Mutating a minibinder against a Leptospira YdhG-like protein

The target is a YdhG-like domain-containing protein from Leptospira.

Target sequence: MTQKKNHFQKFTNQDVAETFADYSPSVREKLFHLRELIFETAKEAQGVGKVEEVLKWGQPSYITPESKSGTTIRIDALKGESKEYAIFFHCQTDLISRFRKLYPKKFRFEGNRSIIFSENTKIPEKELKQCISFALTYHSDKKKKLN

Starting binder sequence: NKKPLTKKGKELEKEFIKTMKELLKIFLDALKKGDPKKSEIKQKFLDQMEIMMDAIEEEGTSPKAQRLMGRFLKVMQSEEKKDIEKLIKDLEKL

Structure prediction before any mutation:
């Protein structure tokens, strides 16, 4: 079990690796879980290709520069001793609005950009992967609608 | 990756700094007053700064704006008045 999570996706960006090293151990493990779901979803989704992990605004960020299929996903710990963490979607998309309609009782949403978790909350993995998939294919999905 | 800002990008960077300073002052006041709309104000200001940051990034790379955006996110989440005041002071020097 422990070795499996250590071998899933290596860091290729040192700034992101250092950011993960700075999280508290319990929140770091949860953020590793979100990170794994992002990379897993990208492999399963058509037309996404390579996800690039970069540090943007001090936050681990996931972009699709080759395919240009998606909009940026960010993850981070929330400040203080709350042991909360979040996945962020771009506030100018309709993604959070769509997720509220699809999963009104599955997630805690904040504003136009955030799904928030506490460390004691079991992540609804299937539903979250669908949210991630919508973000990773956001632009390619819009092109299909115009055609 | 390292594309210098266009002339438009430099103008957007100036407006970004000016706007950030103004929004922080408003949010600091809301915190001091215990404004019941504090959470709505926070989310609106986060959205506004993200939009402005995207506009800058379309024009090139700004390490200054990236660093300031990161600090902005941290102080808005922590809501520590002293950290907000420090960022305002640093922005006034730019």
């Amino acid at each position: 079990m422990t070795q499996k999570k250590n071998h899933f996706q290596k860091f290729t960006n040192q700034d992101v690796a250092e950011t993960f090293a700075d999280y508290s151990p319990s929140v770091r493990e949860k953020l590793f879980h979100l990170r794994e779901l992002i990379f897993e979803t990208a492999k399963e989704a058509q037309g996404v290709g390579k996800v690039e992990e970069v540090l943007k605004w001090g936050q681990p960020s996931y972009i699709t520069p080759e395919s240009k299929s998606g909009t940026t996903i960010r993850i981070d710990a929330l400040k203080g001793e709350s042991k909360e963490y979040a996945i962020f979607f771009h506030c100018q998309t309709d993604l959070i609005s769509r997720f509220r309609k699809l999963y009104p009782k599955k997630f805690r949403f904040e504003g136009n950009r955030s799904i928030i978790f506490s460390e004691n909350t079991k992540i609804p993995e299937k539903e979250l992967k669908q949210c991630i998939s919508f973000a990773l294919t956001y632009h390619s999905d819009k092109k299909k609608k115009l055609n | 990756n390292k594309k210098p800002l266009t002339k438009k990008g430099k103008e957007l960077e100036k407006e970004f700094i000016k706007t950030m300073k103004e929004l922080l002052k408003i949010f600091l006041d809301a915190l001091k007053k215990g404004d019941p709309k504090k959470s709505e104000i926070k989310q609106k200001f986060l959205d506004q700064m993200e939009i402005m940051m995207d506009a800058i990034e379309e024009e090139g790379t700004s390490p200054k704006a990236q660093r300031l955006m990161g600090r902005f996110l941290k102080v808005m989440q922590s809501e520590e008045k002293k950290d907000i005041e420090k960022l305002i002071k640093d922005l006034e020097k730019l």

All structures and outcomes here are computed predictions, untested by experiment.

The binder's Gln66, in helix 3, only grazes target Lys56 and Trp57. Is predicted binding enhanced by Q66F?

Result: No, diminished. The phenylalanine rests against both residues, but hydrogen bonds vanish from binder Glu57 to target Trp57 and from binder Glu50 to the target's Cys91 backbone. The bulky ring may unsettle the surrounding fit. The starting design remains the parent, on which the next mutant is built.

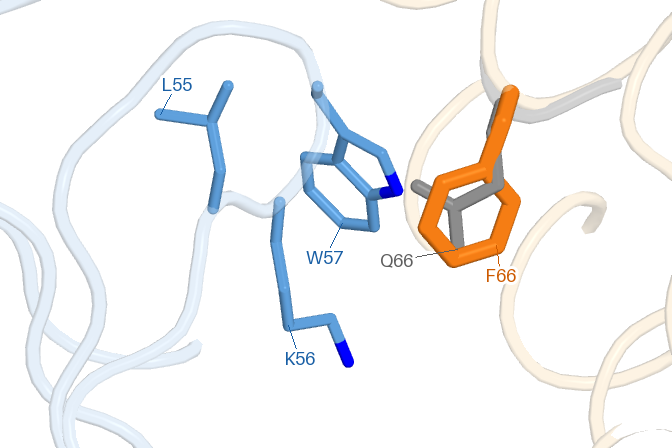
Q66F, with the old side chain gray, the new one orange, and target Leu55, Lys56 and Trp57 blue. Only one of the repeated predictions is pictured each time, with dashes for its possible hydrogen bonds; the discussion ignores those that don't recur across predictions.

Binder Leu73, also in helix 3, leans on target Trp57. Give a verdict on L73M: tighter, looser, or the same predicted binding?

Result: About the same, so leucine stays. Methionine keeps the contact, suggesting that either hydrophobic side chain serves. Binder Glu50 again loses its backbone hydrogen bond, here at no evident cost.

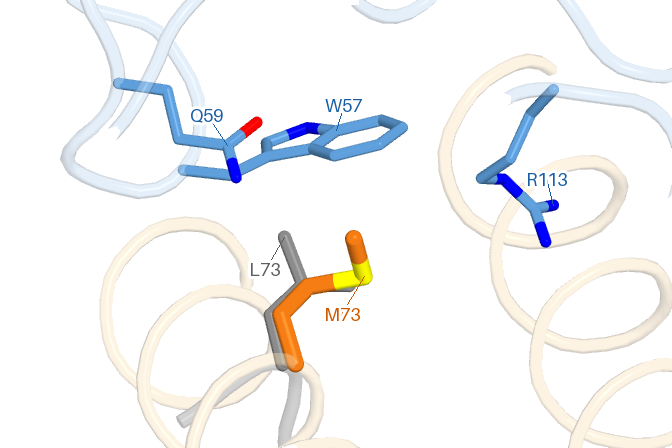
L73M with target Trp57, Gln59 and Arg113.

In helix 2, binder Glu57 hydrogen-bonds to target Trp57. Does E57M make the modelled association less stable?

Result: Yes, it becomes less stable. Methionine finds no lasting contact with the target, and binder Glu50 loses its backbone bond. The likely cost is removing a carboxylate that can accept a hydrogen bond from tryptophan.

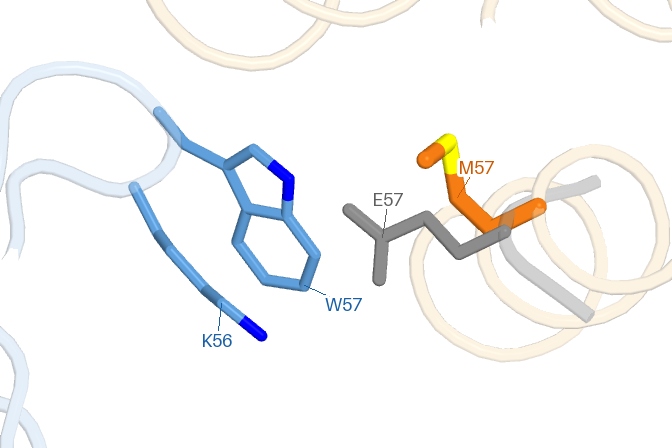
E57M beside target Lys56 and Trp57.

Binder Gln43, in helix 2, lies against target Glu110 and Gly111. Does Q43E enhance predicted binding?

Result: No, it is essentially unaltered, and glutamine stays. The glutamate still touches Gly111 but sits near the like charge of Glu110. Binder Gln77 gains a hydrogen bond to the target's Lys79 backbone, while binder Glu50 loses its own to Cys91. These changes may offset one another.

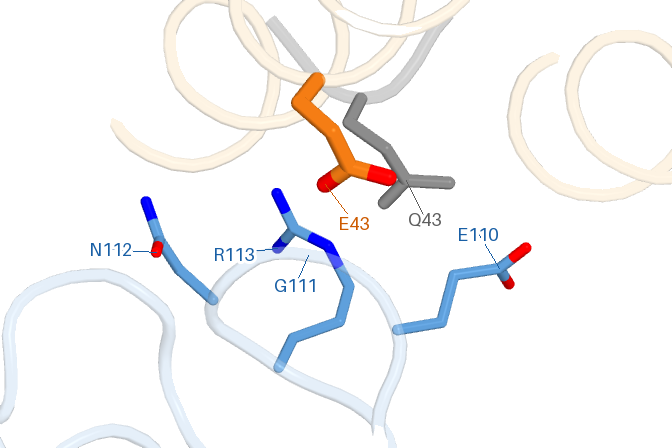
Q43E with target Glu110, Gly111, Asn112 and Arg113.

Binder Met69, in helix 3, presses against target Trp57. Is M69N predicted to bind more tightly, more loosely, or the same?

Result: More loosely. Asparagine still touches the tryptophan, and binder Glu50 loses its backbone bond. Since neutral mutants lose that bond too, the likelier cause is that a short polar amide covers an aromatic ring less well than methionine.

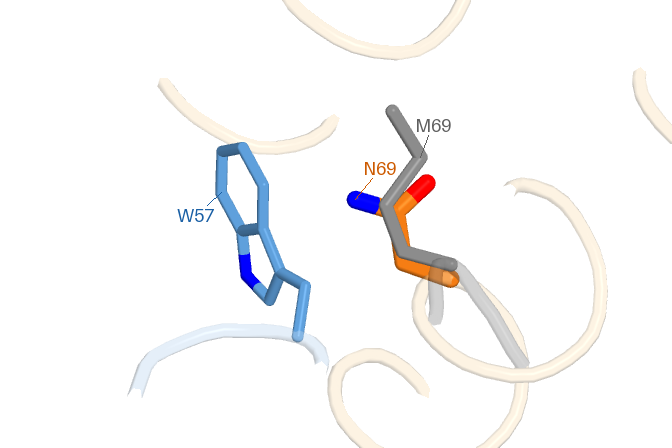
M69N next to target Trp57.

From helix 2, binder Glu50 touches target Trp57, His90 and Cys91, forms salt bridges with Arg74 and Arg113, and hydrogen-bonds to the Cys91 backbone. Does E50V destabilize the modelled complex?

Result: Yes, it is less stable. Valine retains contact with Trp57 and Cys91 only. Short and uncharged, it cannot supply the salt bridges or the hydrogen bond, which probably explains the decline.

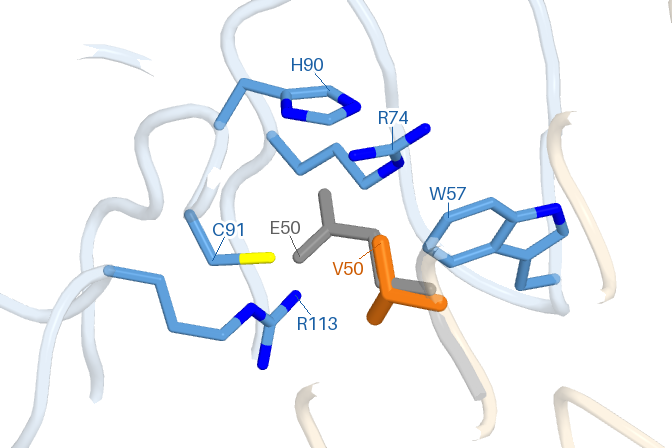
E50V among target Trp57, Arg74, His90, Cys91 and Arg113.

Binder Lys81, in helix 4, has no consistent contact with the target. Is predicted binding enhanced by K81I?

Result: No, essentially unaltered. Isoleucine does not engage the target either, presumably because this position lies outside the interface. The parent is unchanged.

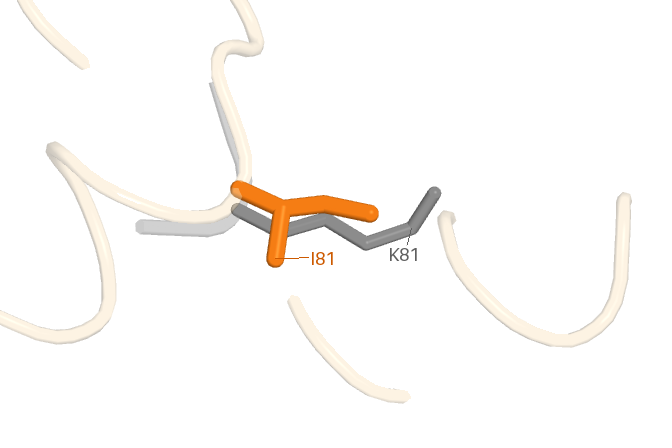
K81I, with no target residue near enough to draw.

Return to binder Gln66 and its faint contact with target Lys56 and Trp57. Give a verdict on Q66D: tighter, looser, or the same predicted binding?

Result: Tighter, and this mutant becomes the parent. Aspartate sits against Trp57 and hydrogen-bonds to its backbone. Phenylalanine also adds contact here yet fares worse, so the gain probably comes from a compact, well-placed hydrogen-bond acceptor.

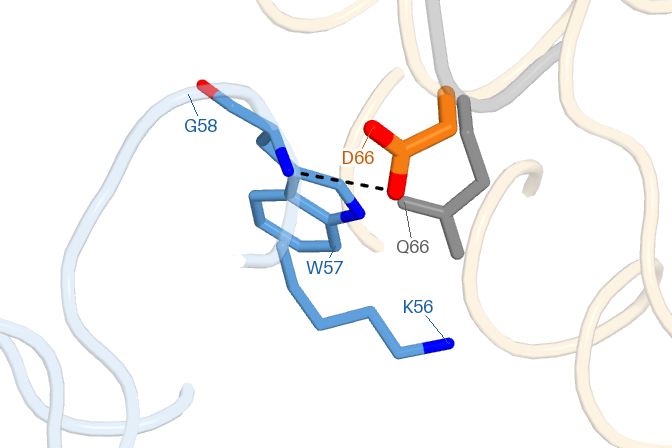
Q66D with target Lys56, Trp57 and Gly58.

Next door in helix 3, binder Arg67 has no regular partner on the target. Does R67K make the modelled association less stable?

Result: No, stability is about the same, and arginine stays. Lysine preserves the charge and likewise lacks a partner, so the interface probably notices little.

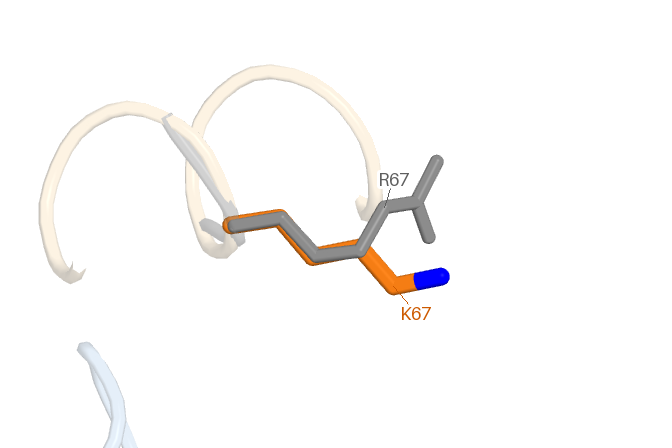
R67K, with no target residue close enough to show.

Binder Gly70, in helix 3, just brushes target Trp57. Does G70L enhance predicted binding?

Result: No, it is diminished. Leucine reaches both Trp57 and Gly58 of the target, so the contacts alone do not explain the loss. Perhaps a large side chain crowds this loop.

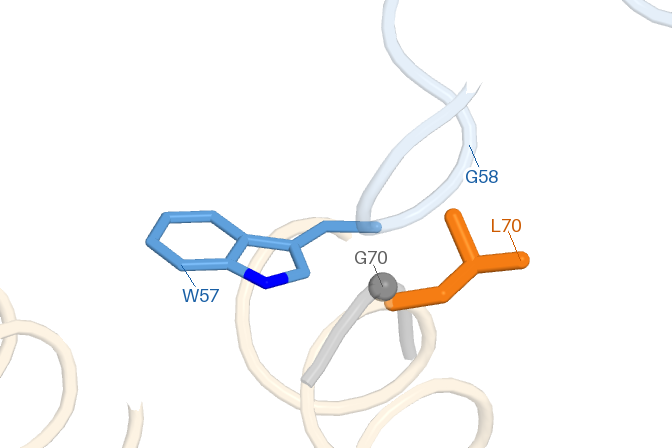
G70L beside target Trp57 and Gly58.

In the current parent, binder Glu50 touches target Trp57, His90 and Cys91, bonds to the Cys91 backbone and pairs with the charge of Arg113. What is the prediction for E50N: tighter, looser, or the same?

Result: Far looser. Asparagine keeps only the Trp57 and Cys91 contacts, and binder Asp54 no longer nestles against target His90. With both a polar and a nonpolar replacement failing, the site appears to need glutamate's charge, its reach, or both.

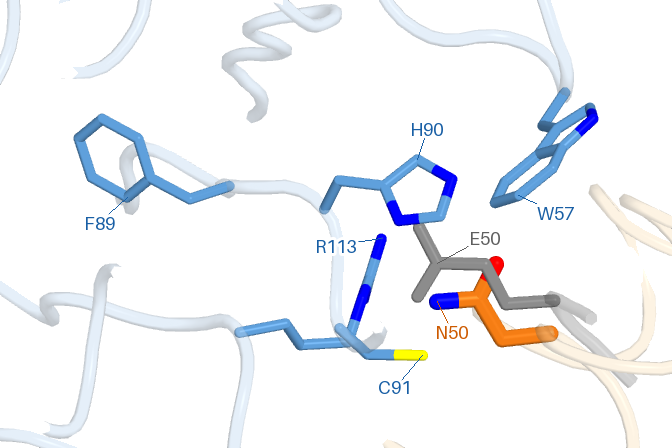
E50N among target Trp57, Phe89, His90, Cys91 and Arg113.

Binder Ile51, in helix 2, rests on target Cys91 and Gln92. Does I51S make the modelled association less stable?

Result: Yes, less stable. Serine touches Gln92 and hydrogen-bonds to it, but gives up Cys91. Binder Glu50 loses its backbone bond, and binder Ser78 parts from target Lys79. The new hydrogen bond apparently cannot repay the lost hydrophobic bulk.

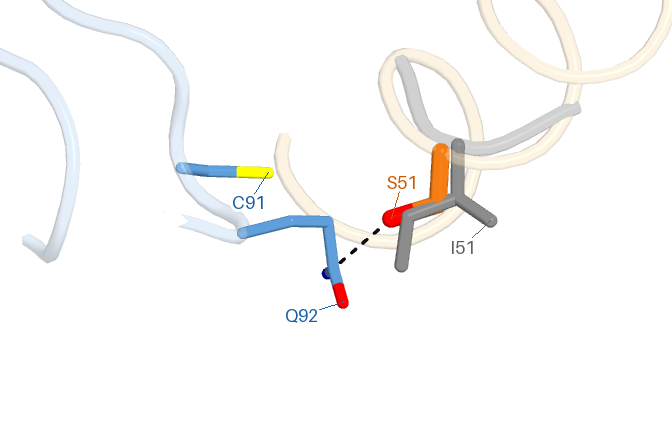
I51S with target Cys91 and Gln92.

Binder Met53, in helix 2, lies against target Trp57. Is predicted binding enhanced by M53I?

Result: No, essentially unaltered, so methionine stays. Isoleucine maintains the contact, suggesting that nonpolar character matters more here than exact shape.

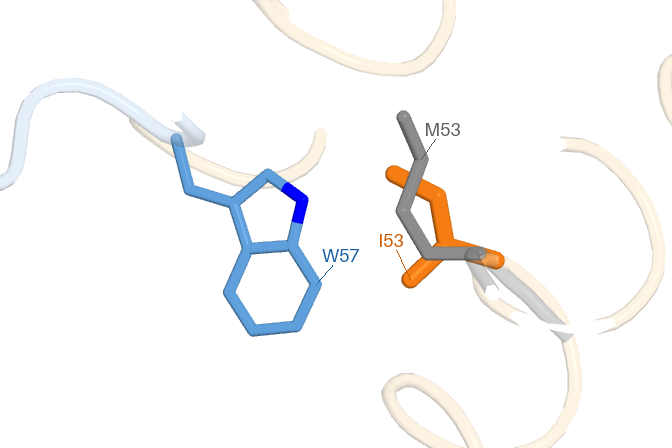
M53I next to target Trp57.

Binder Asp54, in helix 2, sits against target His90 and hydrogen-bonds to it. Give a verdict on D54T: tighter, looser, or the same predicted binding?

Result: Tighter, and the mutation joins Q66D in the parent. Threonine keeps the hydrogen bond without the close packing. Binder Glu57 now also leans on target Trp57, while binder Ser78 leaves target Lys79. Removing a negative charge between binder Glu50 and Glu57 may help them settle, though the contacts do not establish this.

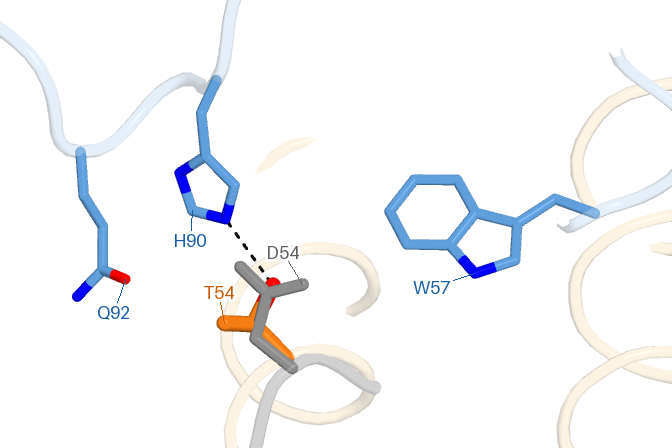
D54T with target Trp57, His90 and Gln92.

Consider again binder Gly70, still scarcely in contact with target Trp57. Does G70A destabilize the modelled complex?

Result: No, stability is about the same, and glycine stays. Alanine's methyl group meets the tryptophan without evident benefit. Set beside the leucine mutant, this suggests room for only a small side chain.

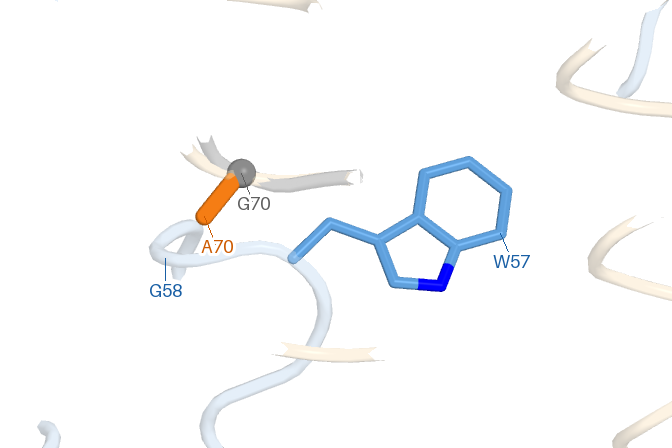
G70A beside target Trp57 and Gly58.

The best design overall carries Q66D and D54T. Its interface is confidently modelled, and it is predicted to bind far better than the starting design.

Final binder sequence: NKKPLTKKGKELEKEFIKTMKELLKIFLDALKKGDPKKSEIKQKFLDQMEIMMTAIEEEGTSPKADRLMGRFLKVMQSEEKKDIEKLIKDLEKL

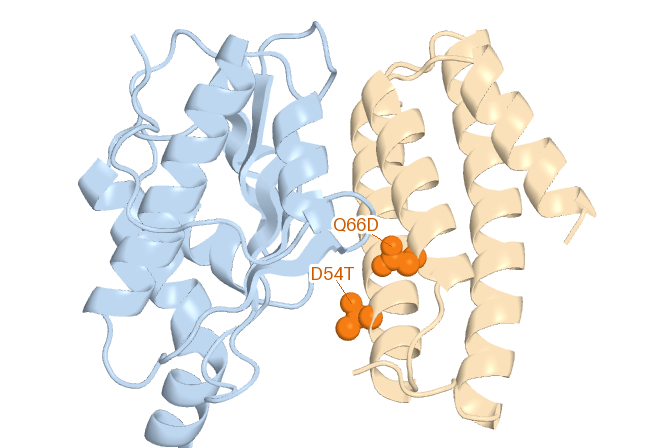
The final complex, with the target pale blue, the binder pale orange, and the changed side chains, Thr54 and Asp66, as orange spheres.

What, then, does this target want? The predictions favor a binder that surrounds target Trp57 from helices 2 and 3. That means hydrophobic side chains at binder positions 53, 69 and 73, with isoleucine tolerated at 53 and methionine at 73. It also means hydrogen-bond acceptors: binder Glu57 for the tryptophan and the short Asp66 for its backbone.

Along the target loop from His90 to Gln92, the predictions favor binder Glu50, which also reaches target Arg113, a hydrophobic Ile51, and a neutral hydrogen-bonding Thr54. Binder Asp47 touches target Cys91 and bonds to Asn112, but no mutant tests its importance.

The changes to avoid, by these predictions, are short uncharged residues at binder position 50, small polar ones at 51 or 69, loss of the acceptor at 57, and bulky ones at 66 or 70, even where they add contact.